The target is the Stage 0 sporulation protein A homolog from Eubacteriales.

Target sequence: MKKILLIDDNDTYTWCLQKYLQHRGYPVKTACTLKEARAAIQEEIPLVVCCDLDLPDGSGMDFLDEVRATDKEMPFILASCHDKDDYEQEAKRRGVTLCMDKMKGLLLQDKLVEYAYRQLSGEKKKTLTGRGFRALSCITD

Starting nanobody, numbered sequentially along the chain: QVQLVETGGGLVQPGGSLRLSCTASGFTFSEYAMTWYRQAPGKQRELVAVIYSGIDLGNYTDSVRGRFTISRDNTKNMVYLQMNSLKPEDTAVYYCNVLGSSSWGQGTQVTVSS

Here is the predicted structure of the unmutated complex.
């Protein structure tokens, strides 16, 4: 199963969010830098990307550009402790899926699960169309 | 203006128990994952436990797993840390916080000593 990719250099925050997502049944890959994030995407296309705005080796905004150069549809969430008013309009111009406040953890964790579920449901619809119906417990209306 | 007030610390013998409390205000408490951290003298602050919102789930670092229990009461805006089988290495100032926040309260001192 494709993984949720968490890109954040805060080890404690990442650990906590990873444990939540794993509990919800989603495998997680983590990256502490953009260099690691690029390697992770080259290895496997993620289910959802959650990227901190500020990384040790660059901006999550620039990484958004890199992803959007080849994938217009991948769910890409920018998460930051910065006020959204400071960066959200620019991120929208670059094709971000959603901007979230890292401190509002419930909302971010729920959105990650929501987009991961939507991606799996889209893959399931392709499977049902080409291969017949299989019941999945993760489908919601 | 997020406010977090930790209480319940004290002096206890090894093998003893304490229950820490954290009163939260200034935000919609039920929507946030809450944490306990601790800081021993001369060491960096470290995560102890997290309790998520929306589900009955807590997670713990290995050093406290099986001995500590994090819980919350959304009707009182409270987070708790039940600490059992305390060891001298649990001596620290304990802090609660919102997951992802870098703003810290005063904490509460826990001392485990014969």
């Amino acid at each position: 199963m494709k993984k949720i990719l968490l890109i954040d250099d805060n080890d404690t925050y990442t650990w906590c969010l990873q444990k939540y997502l794993q509990h919800r049944g989603y495998p997680v890959k983590t990256a502490c830098t953009l260099k690691e994030a690029r390697a992770a995407i080259q290895e496997e296309i993620p289910l959802v990307v959650c990227c901190d705005l500020d990384l040790p080796d660059g901006s999550g905004m620039d990484f958004l550009d890199e992803v959007r150069a080849t994938d217009k549809e991948m769910p890409f969430i920018l998460a930051s402790c910065h006020d959204k008013d400071d960066y959200e309009q620019e991120a929208k111009r670059r094709g971000v899926t959603l901007c979230m406040d890292k401190m509002k953890g419930l909302l971010l964790q729920d959105k990650l699960v929501e987009y991961a579920y939507r991606q799996l449901s889209g893959e399931k619809k392709k499977t049902l169309t080409g291969r017949g119906f299989r019941a999945l417990s993760c489908i919601t209306d | 203006q997020v406010q977090l007030v930790e209480t319940g610390g004290g002096l206890v013998q090894p093998g003893g128990s304490l229950r820490l409390s954290c009163t939260a205000s200034g935000f919609t408490f039920s929507e946030y994952a809450m944490t306990w951290y601790r800081q021993a003298p001369g060491k960096q602050r470290e995560l102890v436990a997290v309790i998520y919102s929306g589900i009955d789930l807590g997670n713990y670092t290995d050093s406290v797993r099986g001995r500590f229990t994090i819980s919350r009461d959304n009707t009182k805006n409270m987070v708790y840390l039940q600490m059992n089988s305390l060891k001298p290495e649990d001596t620290a100032v304990y802090y609660c916080n919102v997951l992802g926040s870098s703003s810290w309260g005063q904490g509460t001192q826990v001392t485990v000593s014969s």

All structures and binding outcomes here are computed predictions, not measurements.

## Trial 1: E31L

Binder E31, in CDR1, forms a backbone-to-backbone hydrogen bond with target L106. Is E31L a neutral change as far as binding goes?

Prediction: Yes, about neutral, so the starting design stays. L31 only grazes target K104, G105 and L106, without the bond. The glutamate side chain seems to contribute little.

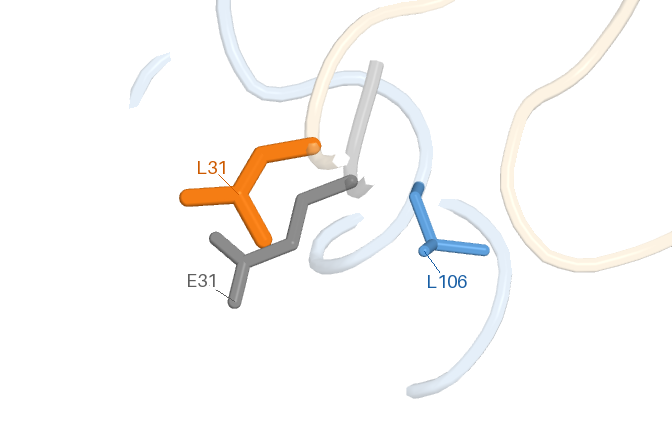
E31L beside target L106, with the old side chain gray, the new one orange and the target blue. Here and below, any dashes link polar atoms that lie close in one sampled model; the discussion ignores those that don't recur across predictions.

## Trial 2: E31N and I55Q

Binder E31 bonds to the backbone of target L106, while I55, in CDR2, rests against target Y20. Would the E31N, I55Q variant be preferred over the starting design?

Prediction: No, the starting design is expected to bind far better. The variant has no reliable placement on the target. A polar glutamine may suit the Y20 ring poorly, but either swap could be responsible.

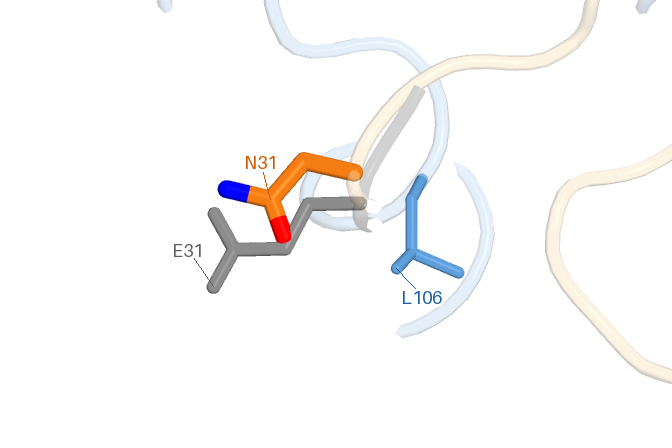
E31N with target L106.

## Trial 3: V50I and L57K

In the binder's CDR2, V50 touches target C16 and L57 touches target H23. How would V50I with L57K change engagement with the target?

Prediction: The pair greatly weakens engagement and is dropped. No dependable pose emerges, so crowding at C16 and an unwelcome charge near H23 are only guesses.

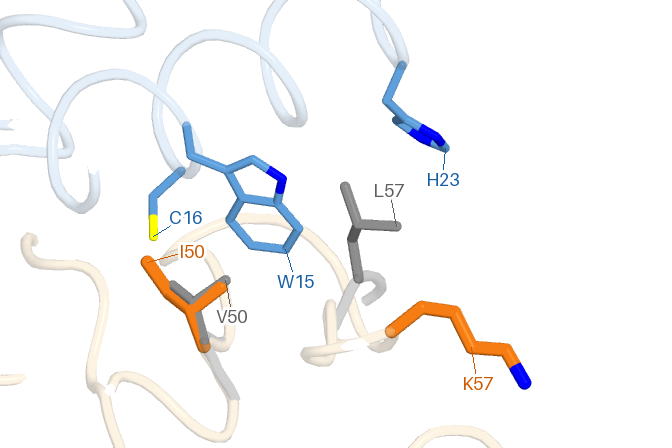
V50I and L57K laid onto the earlier design's pose, with target W15, C16 and H23.

## Trial 4: L57Y

Binder L57 lies against target H23. Does L57Y leave binding intact?

Prediction: Yes, and it improves modelled binding, making this the best design so far. Y57 still meets H23, and its flat ring may fit the histidine better than a branched leucine does. The gain comes even though binder S53 loses its backbone hydrogen bond to target Q109.

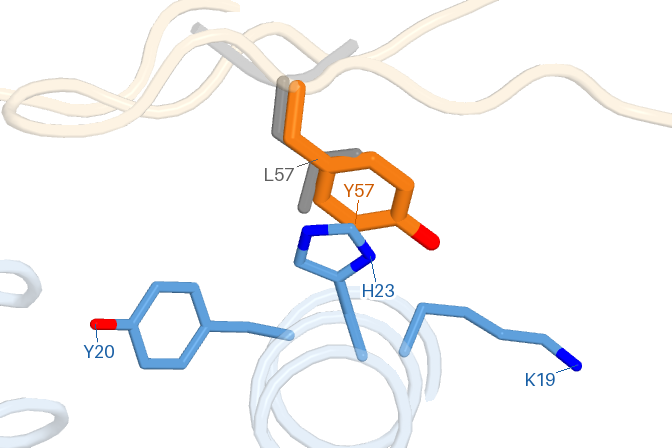
L57Y with target K19, Y20 and H23.

## Trial 5: S53N

Binder S53, in CDR2, now only brushes target L106 and Q109. How does the S53N variant stack up against the best design so far?

Prediction: Behind it, so serine stays. N53 brushes the same residues, and the contacts do not explain the loss. A larger polar group may be awkward beside the nonpolar L106.

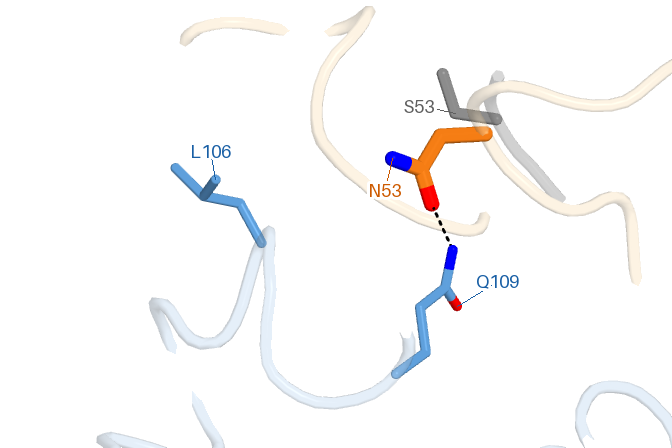
S53N with target L106 and Q109.

## Trial 6: Y32G and N59G

Binder Y32, in CDR1, lies against target M103 and K104, and N59, in CDR2, against target W15. Is Y32G with N59G a neutral change?

Prediction: No, it is highly detrimental, and neither swap is kept. G32 scarcely reaches target M103 and G105, and G59 scarcely reaches W15. Binder E31 gains backbone hydrogen bonds with target G105 and L106, but these apparently cannot offset the lost packing or glycine's added flexibility. Each swap's share is unknown.

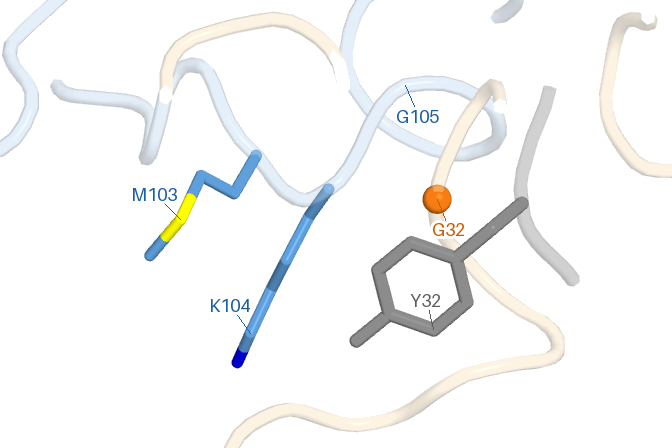
Y32G with target M103, K104 and G105.

## Trial 7: Y32N and Y52F

Binder Y32 contacts target M103 and K104. Binder Y52, in CDR2, sits against target C16 and Y20 and hydrogen-bonds to the C16 backbone. Would the Y32N, Y52F variant be preferred over the best design so far?

Prediction: No, it is expected to bind far worse and is set aside. Its pose is uncertain. Asparagine gives up an aromatic ring and phenylalanine a hydrogen-bonding hydroxyl, and either loss could matter.

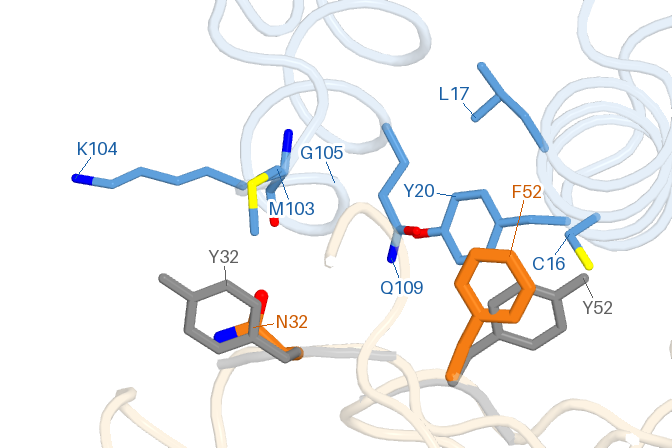
Y32N and Y52F laid onto the earlier design's pose, with target residues including C16, Y20, M103 and K104.

## Trial 8: S53R and Y57L

Binder S53 lightly touches target L106 and Q109, and binder Y57 leans on target H23. How would S53R with Y57L change engagement?

Prediction: Engagement weakens sharply, and both swaps are discarded. No trustworthy pose is found. Y57L undoes an earlier gain, and arginine may be too bulky at position 53, though its effect is not isolated.

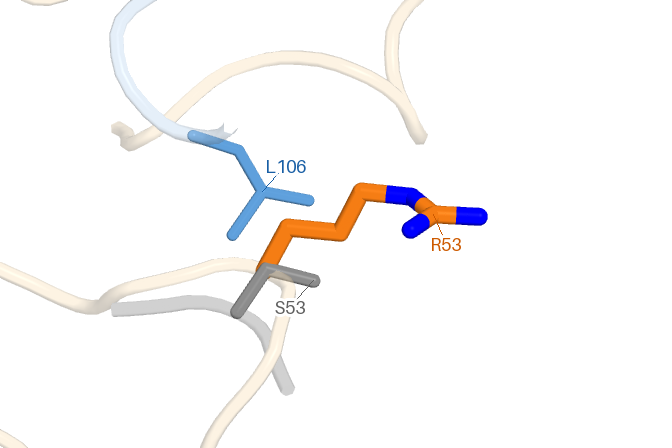
S53R with target L106.

## Trial 9: Y32D

The ring of binder Y32 rests on target M103 and K104. Does Y32D leave binding intact?

Prediction: No, it severely impairs computed binding, so tyrosine stays. The variant cannot be placed reliably. Although aspartate might look like a partner for lysine, this site seems to prefer a broad ring against methionine and the lysine's hydrocarbon stem. That also fits the losses in the variants carrying G32 and N32.

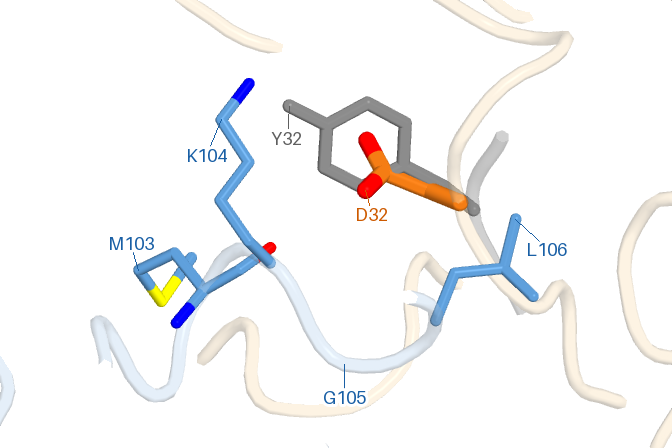
Y32D with target M103, K104, G105 and L106.

## Trial 10: E31L and S53A

In the best design so far, binder E31 only grazes target L106, and binder S53 grazes target L106 and Q109. How does the E31L, S53A variant stack up?

Prediction: It comes out ahead, and both swaps are carried forward. L31 makes backbone-to-backbone hydrogen bonds with target G105 and L106. A53 nestles against L106, and its backbone hydrogen-bonds to Q109. A small nonpolar methyl plausibly suits this spot. E31L alone is about neutral in the starting design, which hints at a role for alanine, but the swaps may work together.

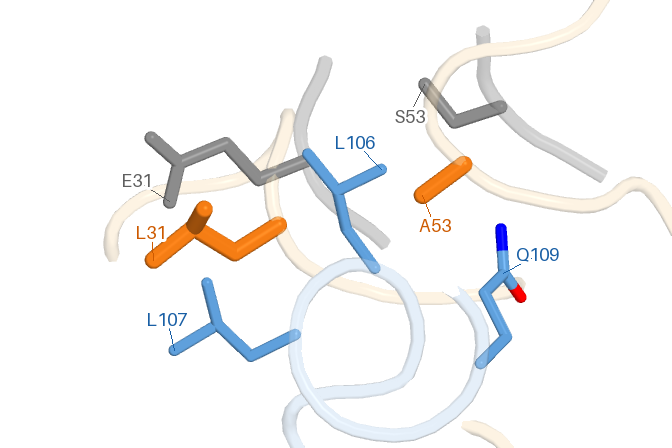
E31L and S53A with target L106, L107 and Q109.

## Trial 11: G54R

Binder G54, in CDR2, makes only glancing contact with target L106. Is G54R neutral for binding?

Prediction: No, it is detrimental, and glycine stays. R54 forms a salt bridge with target D110, but binder L31 loses its backbone bond with target L106, binder Y32 its packing against target M103, and binder A53 its bond to target Q109. Accommodating arginine probably shifts the loops, costing more than the charge pair returns.

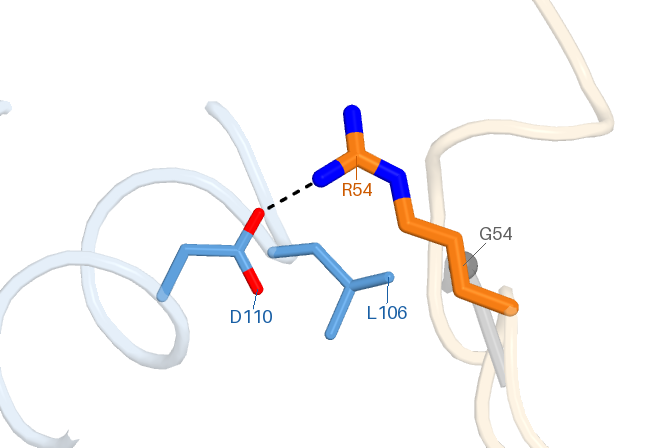
G54R with target L106 and D110.

## Trial 12: S30V and A53M

Binder S30, in CDR1, skims target L106, while binder A53 sits against it and bonds through its backbone to target Q109. Would the S30V, A53M variant be preferred?

Prediction: No, the best design so far is expected to bind far better and is retained. V30 has no lasting target contact, and M53 still meets L106 but lacks the Q109 bond. Methionine may be too large, in keeping with the N53 and R53 variants, though S30V could share the blame.

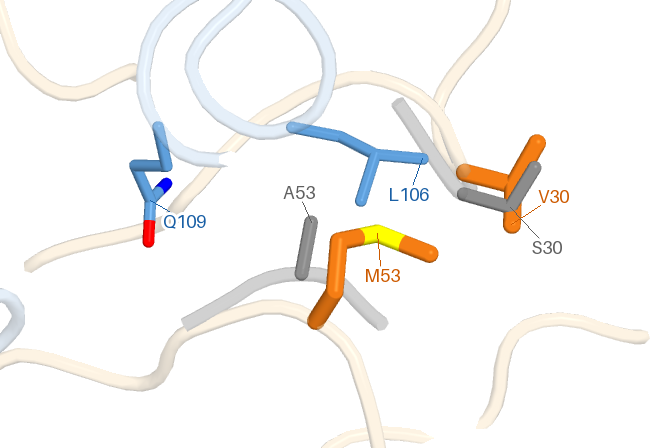
S30V and A53M with target L106 and Q109.

## Trial 13: A33N

Binder A33, in CDR1, has no consistent contact with the target. How would A33N change engagement?

Prediction: It strengthens engagement and joins the best design so far. N33 hydrogen-bonds to target Q109, while the backbone of binder A53 lets go of that residue. The amide reaches farther than alanine's methyl and may offer Q109 a better-placed partner.

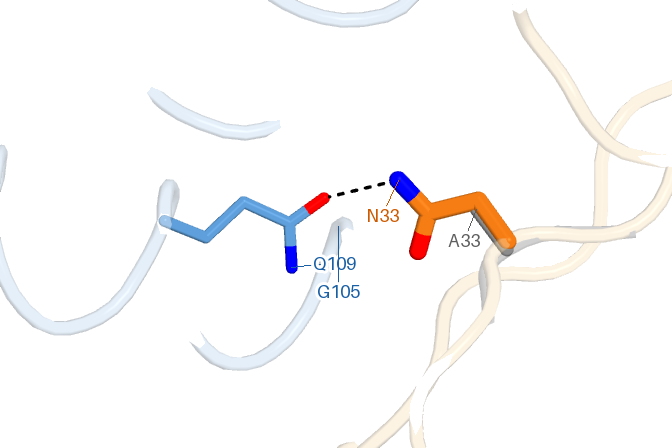
A33N with target G105 and Q109.

## Trial 14: N33Q and L99M

Binder N33 bonds to target Q109, and L99, in CDR3, presses against target Y13 and C16. Does N33Q with L99M leave binding intact?

Prediction: No, the pair impairs modelled binding and is not kept. Q33 retains the bond and adds contact with target G105, while M99 retains Y13 and C16 and adds target L17. Binder N59 also gains contact with target K19. These contacts do not explain the loss, though longer, more flexible side chains may cost more to hold in place.

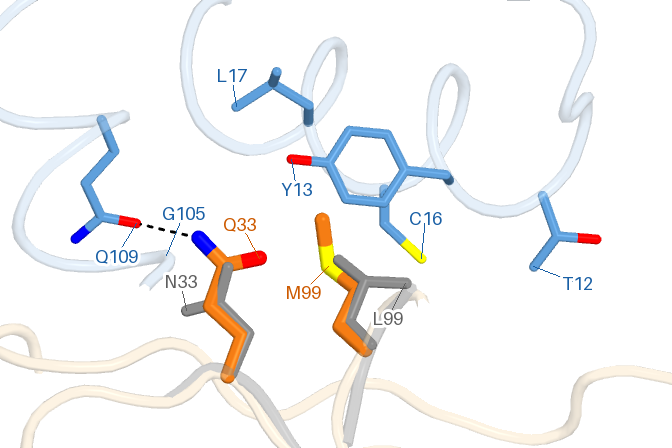
N33Q and L99M with target residues including Y13, C16, L17, G105 and Q109.

## Trial 15: S30Y

Binder S30 just reaches target L106. How does the S30Y variant stack up against the best design so far?

Prediction: Roughly level, so serine stays. Binder Y30 and L31 both settle against L106 without a clear benefit. Perhaps this position is too peripheral for extra packing to count.

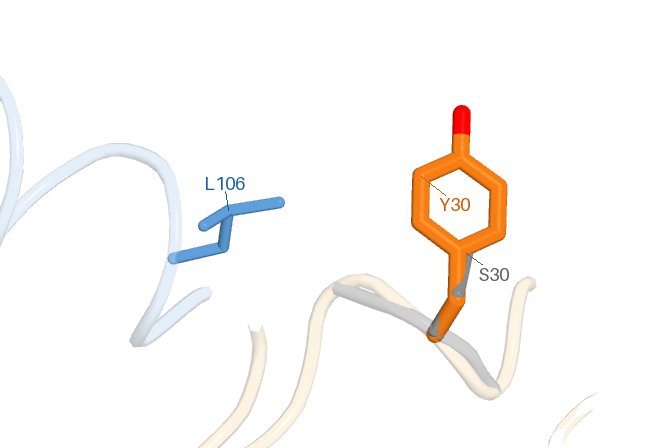
S30Y with target L106.

## What this target wants

The best design overall comes from trial 13. It carries E31L, A33N, S53A and L57Y, has a confidently modelled interface, and is predicted to bind far better than the start.

Final sequence: QVQLVETGGGLVQPGGSLRLSCTASGFTFSLYNMTWYRQAPGKQRELVAVIYAGIDYGNYTDSVRGRFTISRDNTKNMVYLQMNSLKPEDTAVYYCNVLGSSSWGQGTQVTVSS

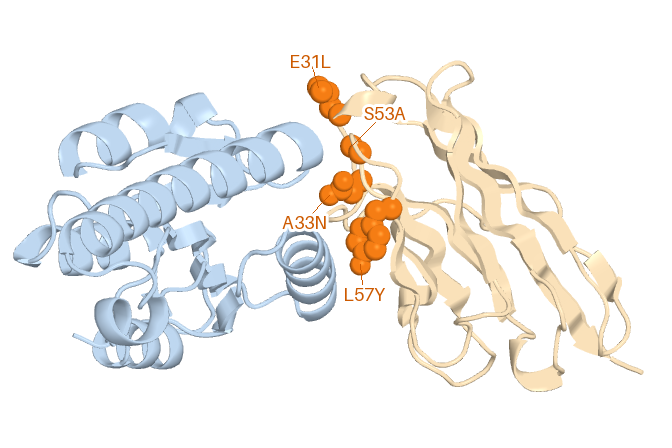
The final complex, with the target pale blue, the binder pale orange and the side chains that differ from the start as orange spheres.

Along the target helix from T12 to H23, the predictions favor largely nonpolar and aromatic packing. Binder V50, Y52 and L99 gather around target C16, binder Y52 and I55 meet target Y20, and binder N59 meets target W15. Framework Y37 and L47, never varied, cover target T12. Against target H23, tyrosine is preferred to leucine at binder position 57.

Along target M103 to Q109, the predictions favor a binder with backbone hydrogen bonds at 31, tyrosine at 32, asparagine at 33 to meet Q109, and small residues at 53 and 54. They disfavor removing the ring at 32, adding bulk at 53 or 54, and gaining a salt bridge at the expense of established contacts.